Recognition of a DUF2185 Domain by a Helical Minibinder

A surface that sets hydrophobic β-strands beside acidic loops poses a mixed chemical problem. A binder must cover the nonpolar side chains while compensating any charges and backbone groups that it takes away from water. The target here, a DUF2185 domain-containing protein from the PVC group of bacteria, presents such a surface to a 75-residue minibinder. All structures and binding effects described are predicted by computation; none has been measured in the laboratory.

Target sequence: MAIAPLKPDLPNPWPFDQPPNCAVFTTVHVMRQGKAITHIFHDEDDHGWQFHYPGAKTTSDLMIVALKEIYFHDPTVIEVADLLPGWKAVRSNVGAPWKREKNEPDSPQSTLSQS

Starting binder: MYLTSREKKKIIADALKLLIEIYKKKGDSEEDKEILKKAEKLLEIVENEPNFGAFENGEELFDLINEAMEILRKQ

Modelled complex:
């Protein structure tokens, strides 16, 4: 008798505005190297989602996974599943509070003055 | 590193195009034909829609896309 792997059930209802099998971007640092998801983007243009660790420097650091795989990897992402398109959520590490900011691509260093 | 919509589309499209070429040459099994069909559908979505879509059983396709991206990184 085979027992299914221990994965958490998906939240019901699903809290994101994209389905659990939606393709999202993340990094090898998060998925393969145990780094925390510290930057979450909900993209205005395509309503997509991105889950980053800030060490990514090139496209070779990127991975594409199903959104549910992000949840299985770090369930705390649901804390910001209601993030508006065009916004980002940033934290210093797992367990730290999320800070929500409007995503302004031409101002990557202005973390304080844009609210 | 934040990705723009344009950058995301290019990354996905390039990986899908490589994946499609690979599976056109080798894909004889029913599973291979299904993967090819899904990859072609996703490429159409990526090129014609602003949103990155969701596919039934897309997880298998995403693993293959990541393998294709690894191949592209070696070039």
């Amino acid at each position: 008798m085979a027992i299914a792997p221990l994965k958490p059930d998906l939240p019901n209802p699903w809290p994101f505005d994209q389905p659990p099998n939606c393709a999202v971007f993340t990094t090898v640092h998060v998925m393969r190297q145990g780094k925390a998801i510290t930057h979450i983007f909900h993209d205005e243009d395509d309503h997509g989602w991105q889950f980053h660790y800030p060490g990514a420097k090139t496209t070779s650091d990127l991975m594409i996974v199903a959104l549910k795989e992000i949840y299985f990897h770090d369930p705390t992402v649901i804390e910001v599943a209601d993030l508006l398109p065009g916004w980002k959520a940033v934290r210093s590490n797992v367990g730290a509070p999320w800070k929500r900011e409007k995503n302004e691509p031409d101002s990557p260093q202005s973390t304080l003055s844009q609210s | 590193m934040y990705l723009t919509s344009r950058e995301k589309k290019k990354i996905i499209a390039d990986a899908l195009k490589l994946l499609i070429e690979i599976y056109k040459k080798k894909g004889d099994s029913e599973e291979d034909k299904e993967i090819l069909k899904k990859a072609e559908k996703l490429l159409e979505i990526v090129e014609n829609e602003p949103n990155f879509g969701a596919f039934e059983n897309g997880e298998e396709l995403f693993d293959l896309i990541n393998e294709a991206m690894e191949i592209l990184r070696k070039q």

In the starting model, the binder's N-terminus and helix 1 lie against the target's F25, Q50 and acidic D43–D46 loop. A later binder loop runs past the target's P19–A23, and helix 3 follows the target strand from L62 to A66. Each trial mutates the baseline, the best design so far, and is compared with it.

Trial 1. The binder is altered by I11S, and its predicted grip on the target is loosened. In helix 1, I11 rests against the target's F25 and T59, whereas serine makes no lasting contact. A small hydroxyl side chain probably cannot replace the nonpolar cover that isoleucine gives the aromatic ring.

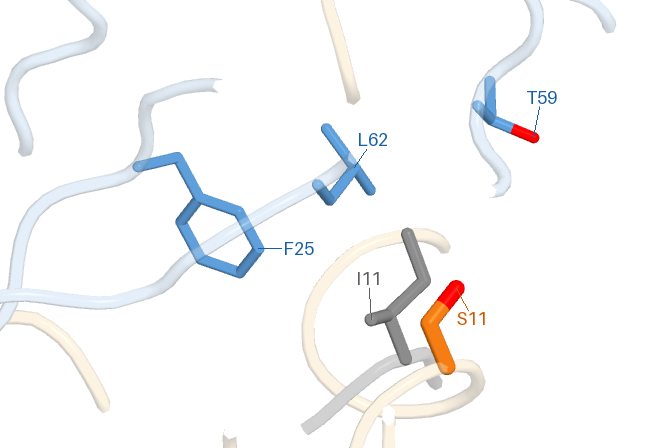
Close-up of I11S, with the old side chain in gray, the new one in orange and target residues F25, T59 and L62 in blue. Dashes in these pictures mark polar contacts in a single prediction; the text follows the consensus of the predictions, so the two can differ.

Trial 2. The F62V and R73E variant is expected to bind about as tightly as the baseline. Both mutations lie in helix 3. The binder's F62 spans the target's A23, I64, V65 and A66, while valine reaches only I64. Glutamate at 73 stays against target S60 but lacks arginine's hydrogen bond to that residue's backbone. The thinner contacts do not explain the unchanged outcome, and the baseline stands.

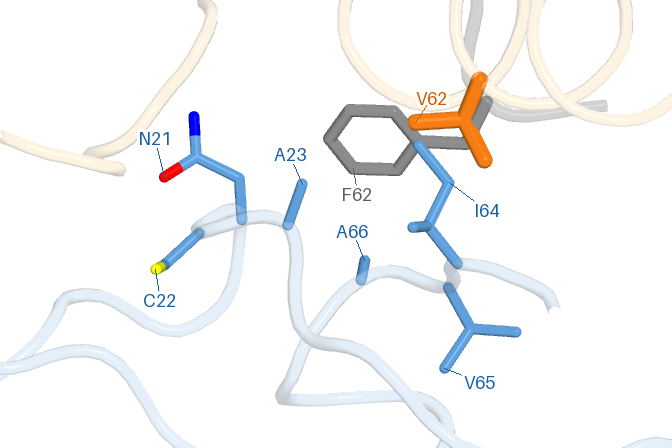
Close-up of F62V with target residues A23, I64, V65 and A66.

Trial 3. Introducing K8L with A54Y strongly disfavors predicted binding. In helix 1, K8 lies along the target's F25 and Q50 and forms salt bridges with D43 and D46. Leucine keeps the packing and adds target L62, but cannot pair with carboxylates. In the binder loop, A54 fits against target P19, N21 and C22, whereas the bulkier tyrosine meets only N21. Either mutation could be costly, and a new salt bridge from binder R6 to target D45 does not make up the loss.

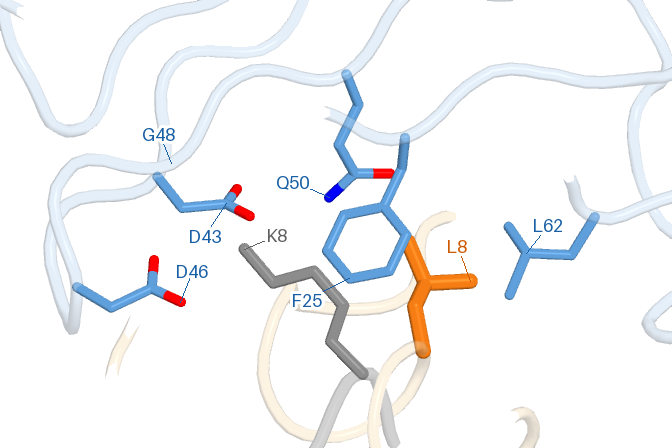
Close-up of K8L with target residues F25, D43, D46, Q50 and L62.

Trial 4. With M1G and I65Y, the modelled grip is looser than before. The binder's M1 touches target L62 and makes a backbone hydrogen bond to H52, and glycine retains neither interaction. In helix 3, tyrosine at 65 spreads over target L62, M63 and I64, where isoleucine only grazed I64, but binder M69 loses its contact with L62. The added aromatic surface may be displacing existing packing, although the freer N-terminus could equally be responsible.

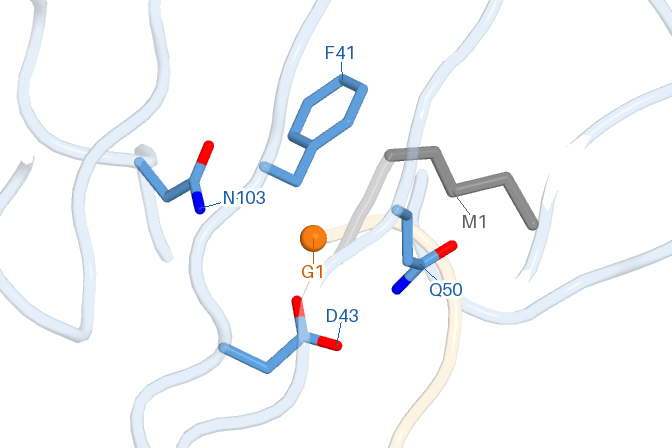
Close-up of M1G, with the old binder laid onto the new pose, showing target residues F41, D43 and Q50.

Trial 5. N66Y and R73S, when placed in the baseline, shift predicted binding unfavorably. The binder's N66 touches target M63 and hydrogen-bonds to the backbone of I64, while R73 engages S60. Neither replacement finds a stable partner, and binder M69 again leaves target L62. This stretch of helix 3 appears to lose its hold, though the cost cannot be divided between the mutations.

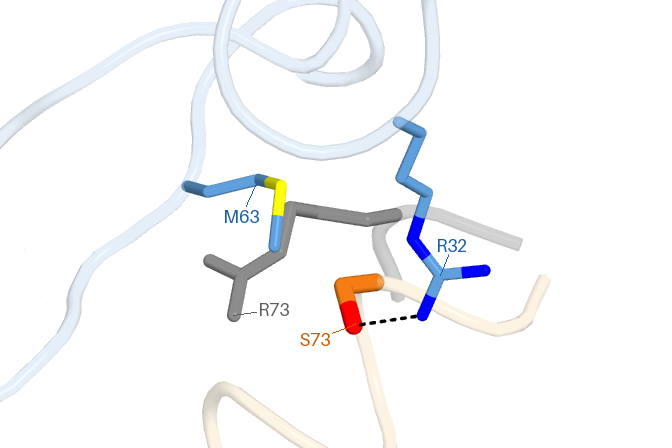
Close-up of R73S, with the old binder laid onto the new pose, showing target residues R32 and M63.

Trial 6. The K8L variant is predicted to lose affinity for the target. As in trial 3, leucine packs against target F25, Q50 and L62 at the expense of the salt bridges to D43 and D46. The pose shifts, and the binder's M1, Y2 and L3 lose contacts with target H52, Q50 and F25, respectively. Positive charge at position 8 therefore seems to help position the N-terminal region. The larger loss in trial 3 suggests that A54Y adds a penalty of its own there.

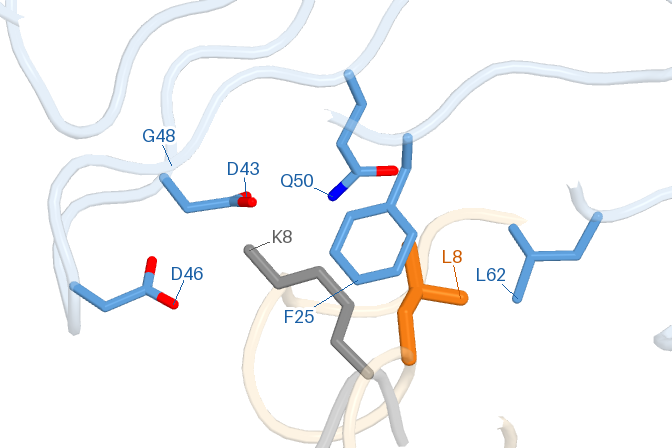
Close-up of K8L alone with target residues F25, D43, D46, Q50 and L62.

Trial 7. The binder is altered by G53A and F62I, and its computed grip stays much as it was. In the loop, G53 only brushes target C22 and A23, while alanine leans against D46. Isoleucine at 62 reaches the same target residues as phenylalanine: A23, I64, V65 and A66. Together with trial 2, this suggests that the patch accepts aliphatic as well as aromatic side chains. Neither mutation is retained.

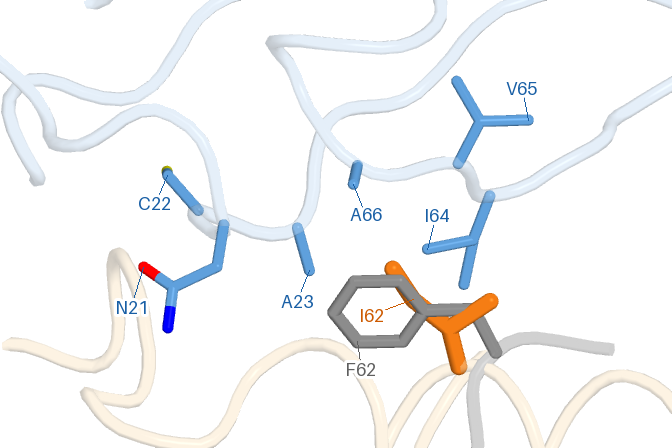
Close-up of F62I with target residues A23, I64, V65 and A66.

Trial 8. Taken alone, the I12T variant may well bind more tightly than the baseline, according to the prediction. In helix 1, I12 touches target F25 and I64, and threonine keeps only I64. The contacts offer no clear reason for the gain. Threonine preserves β-branching in a smaller, more polar side chain, which may let the helix settle more comfortably beside F25. I12T enters the baseline.

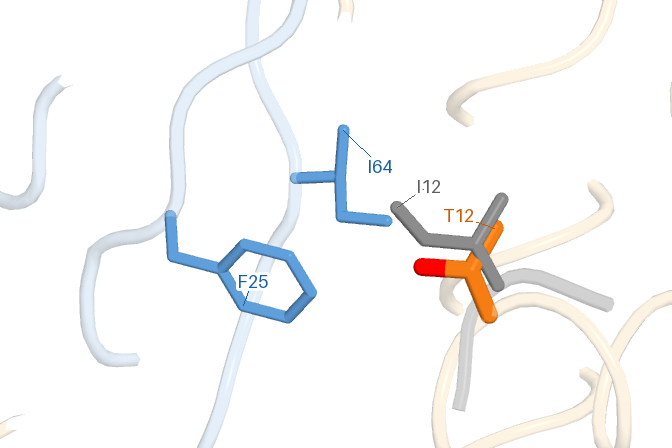
Close-up of I12T with target residues F25 and I64.

Trial 9. K8R has a roughly neutral influence on predicted binding. Arginine reproduces lysine's packing on target F25 and Q50 and its salt bridges with D43 and D46, and binder Y2 gains a hydrogen bond to D43. Set beside K8L, the result implies that this position needs a positive charge on a long stem, which either basic residue supplies. The baseline keeps lysine.

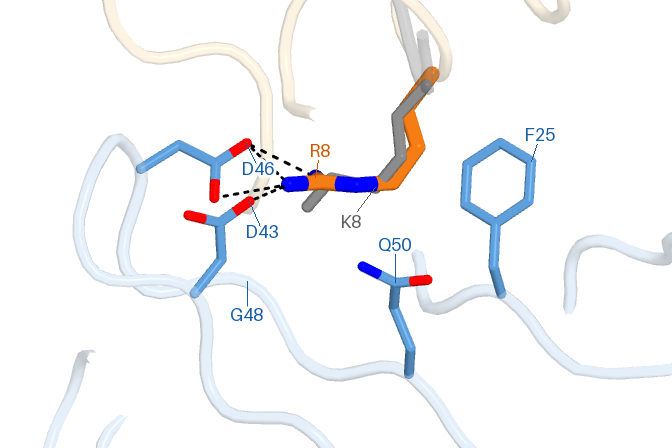
Close-up of K8R with target residues F25, D43, D46 and Q50.

Trial 10. With N57A and N66S, the predicted grip is far tighter than before. Binder N57 has no persistent target contact, but A57 hydrogen-bonds through its backbone to target N21, including a main-chain to main-chain bond. Serine at 66 gives up asparagine's contacts with target M63 and I64. Meanwhile, binder S5 and G53 gain backbone hydrogen bonds to target D45 and D46, respectively. The binder seems to reseat itself toward the target's loops, though neither mutation can be credited separately. Both are carried forward.

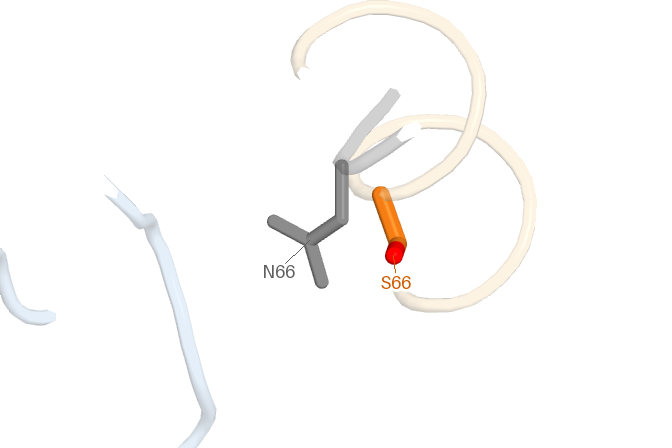
Close-up of N66S, with the old binder laid onto the new pose and no target residue near enough to be drawn.

Trial 11. T12V and F52W, when placed in the new baseline, shift modelled binding unfavorably. Valine restores the contact between position 12 and target F25, and tryptophan presses on F25 and D46, which the binder's loop residue F52 only skims. However, binder I11 loses F25, Y2 loses D43, and S5 loses its backbone hydrogen bond to D45. Extra nonpolar contact around F25 may come at the expense of better interactions nearby.

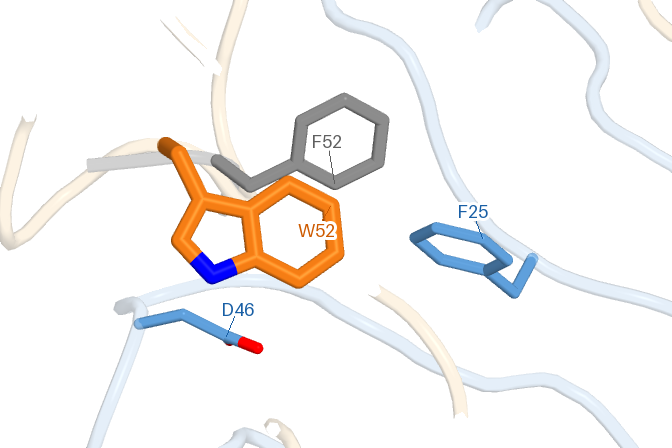
Close-up of F52W with target residues F25 and D46.

Trial 12. The T12W and F62E variant is predicted to lose much of the baseline's affinity. Tryptophan extends position 12 from target I64 onto A23 and F25, while binder S5 loses its hold on D46. In this baseline, F62 covers target N21, A23, V65 and A66, of which glutamate touches only A66. Crowding by the indole and a carboxylate placed at a largely nonpolar patch are both plausible causes.

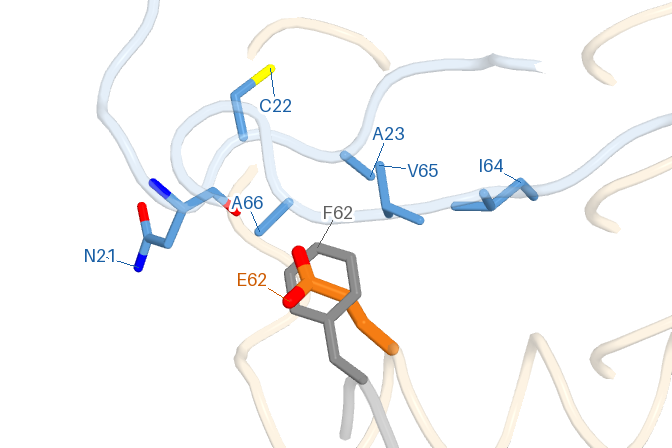
Close-up of F62E with target residues N21, A23, V65 and A66.

Trial 13. The binder is altered by S5E and F52Y, and its computed grip is greatly loosened. At the start of helix 1, S5 hydrogen-bonds to target D45 and D46. Glutamate forfeits these bonds and brings a negative charge close to D45. Tyrosine at 52, like phenylalanine, makes only glancing contact. Repulsion from the acidic loop is the more evident explanation, although S5E is not tested alone.

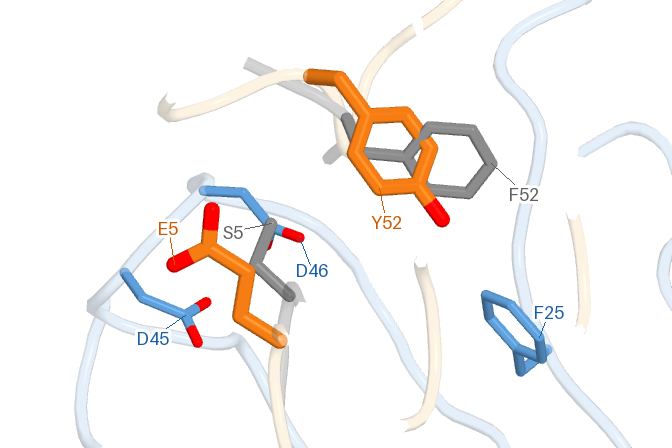
Close-up of S5E and F52Y with target residues F25, D45 and D46.

Trial 14. On its own, the E70F variant is expected to bind far less tightly than the baseline. E70 in helix 3 forms a salt bridge with target R32, whereas phenylalanine finds no settled contact. Distant hydrogen bonds also disappear, including that of binder G53 to target D46 and the main-chain pairing of A57 with N21. The ion pair thus appears to steady the pose as a whole.

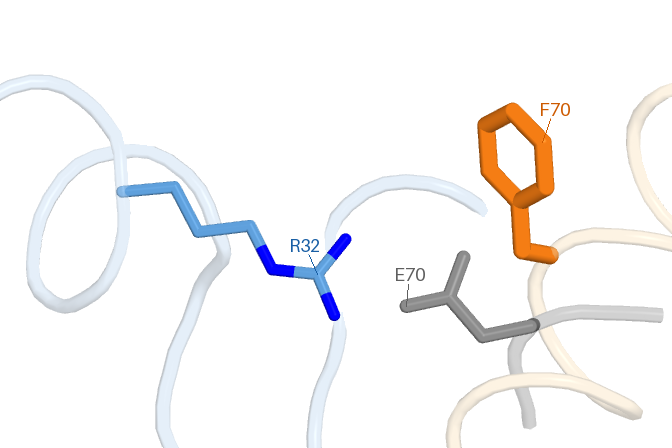
Close-up of E70F with target residue R32.

Trial 15. Introducing Y2L with R73Y strongly disfavors predicted binding. The binder's Y2 lies across target F41, D43 and Q50, but leucine retains only F41. R73 now touches target V28 and S60 and hydrogen-bonds to the backbone of L62. Tyrosine there rests on T59 and S60 without that bond. Removing the positive charge near target R32 evidently does not offset these losses, whose separate weights are unknown.

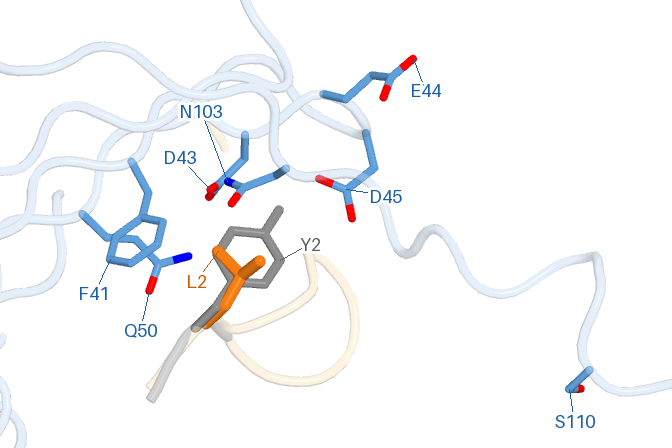
Close-up of Y2L with target residues F41, D43 and Q50.

Trial 16. The E56P variant's modelled grip is far looser than before. In the binder loop, E56 packs against target P19 and N21, while proline only brushes them and C22. No other contact change accounts for so large an effect. Proline restricts backbone rotation and has no amide hydrogen, so it may strain the loop that presents A57 to the target.

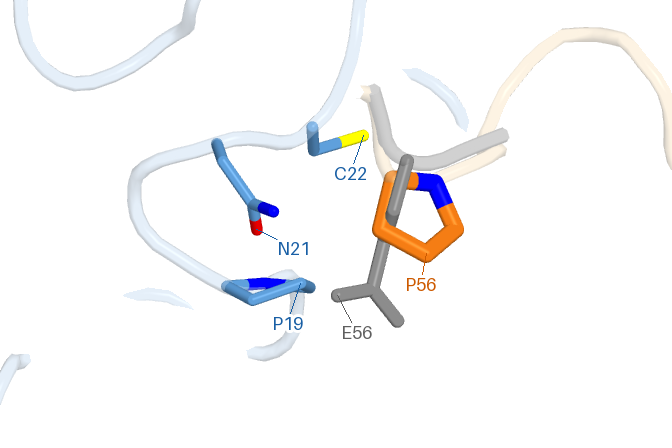
Close-up of E56P with target residues P19, N21 and C22.

Trial 17. A57G, when placed in the baseline, shifts predicted binding unfavorably. Glycine keeps the main-chain pairing with target N21 but loses alanine's further hydrogen bond to that residue. Binder E56 and G58 acquire backbone bonds to N21, yet E56 and F62 lose their packing against it, and F62 also leaves target A23. Alanine's methyl group probably helps hold the loop in a suitable shape, which the more flexible glycine does less well.

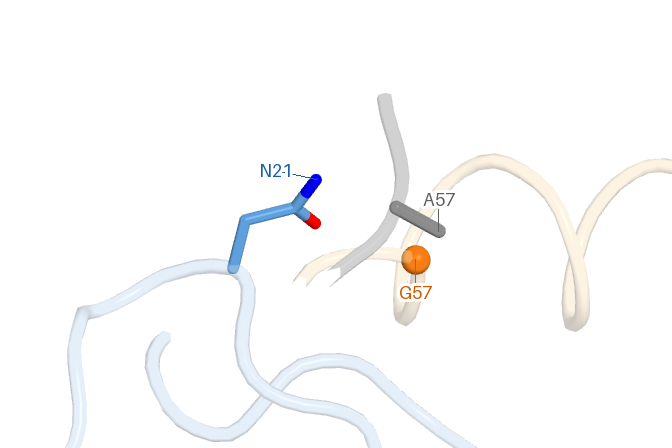
Close-up of A57G with target residue N21.

The best design overall is that of trial 10, carrying I12T, N57A and N66S. It is predicted to bind far better than the starting binder, and its interface is modelled with confidence.

Final binder: MYLTSREKKKITADALKLLIEIYKKKGDSEEDKEILKKAEKLLEIVENEPNFGAFEAGEELFDLISEAMEILRKQ

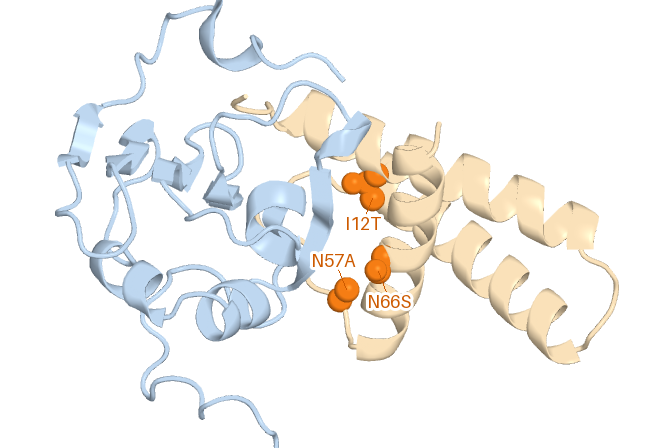
The whole final complex, with the target in pale blue, the binder in pale orange and the side chains that differ from the start as orange spheres.

For this target, the predictions favor nonpolar packing framed by complementary charges and backbone hydrogen bonds. The clearest preferences, from single mutations, are for a hydrophobic residue at binder position 11 against target F25, lysine or arginine at 8 facing D43 and D46, and glutamate at 70 facing R32. Threonine is preferred to isoleucine at 12. The loop beside target N21 does better with alanine than glycine at 57, and with glutamate than proline at 56.

Evidence from paired mutations is less direct. It favors tyrosine at binder position 2 over target F41, D43 and Q50, serine at 5 beside the acidic loop, and alanine at 54. It also supports a hydrophobic residue at 62, serine at 66 in company with A57, and keeping arginine at 73 in the final pose. The predictions argue against adding negative charge near target D45 or the A23–V65 patch, exchanging salt bridges for hydrophobic side chains, and crowding F25 with bulky rings.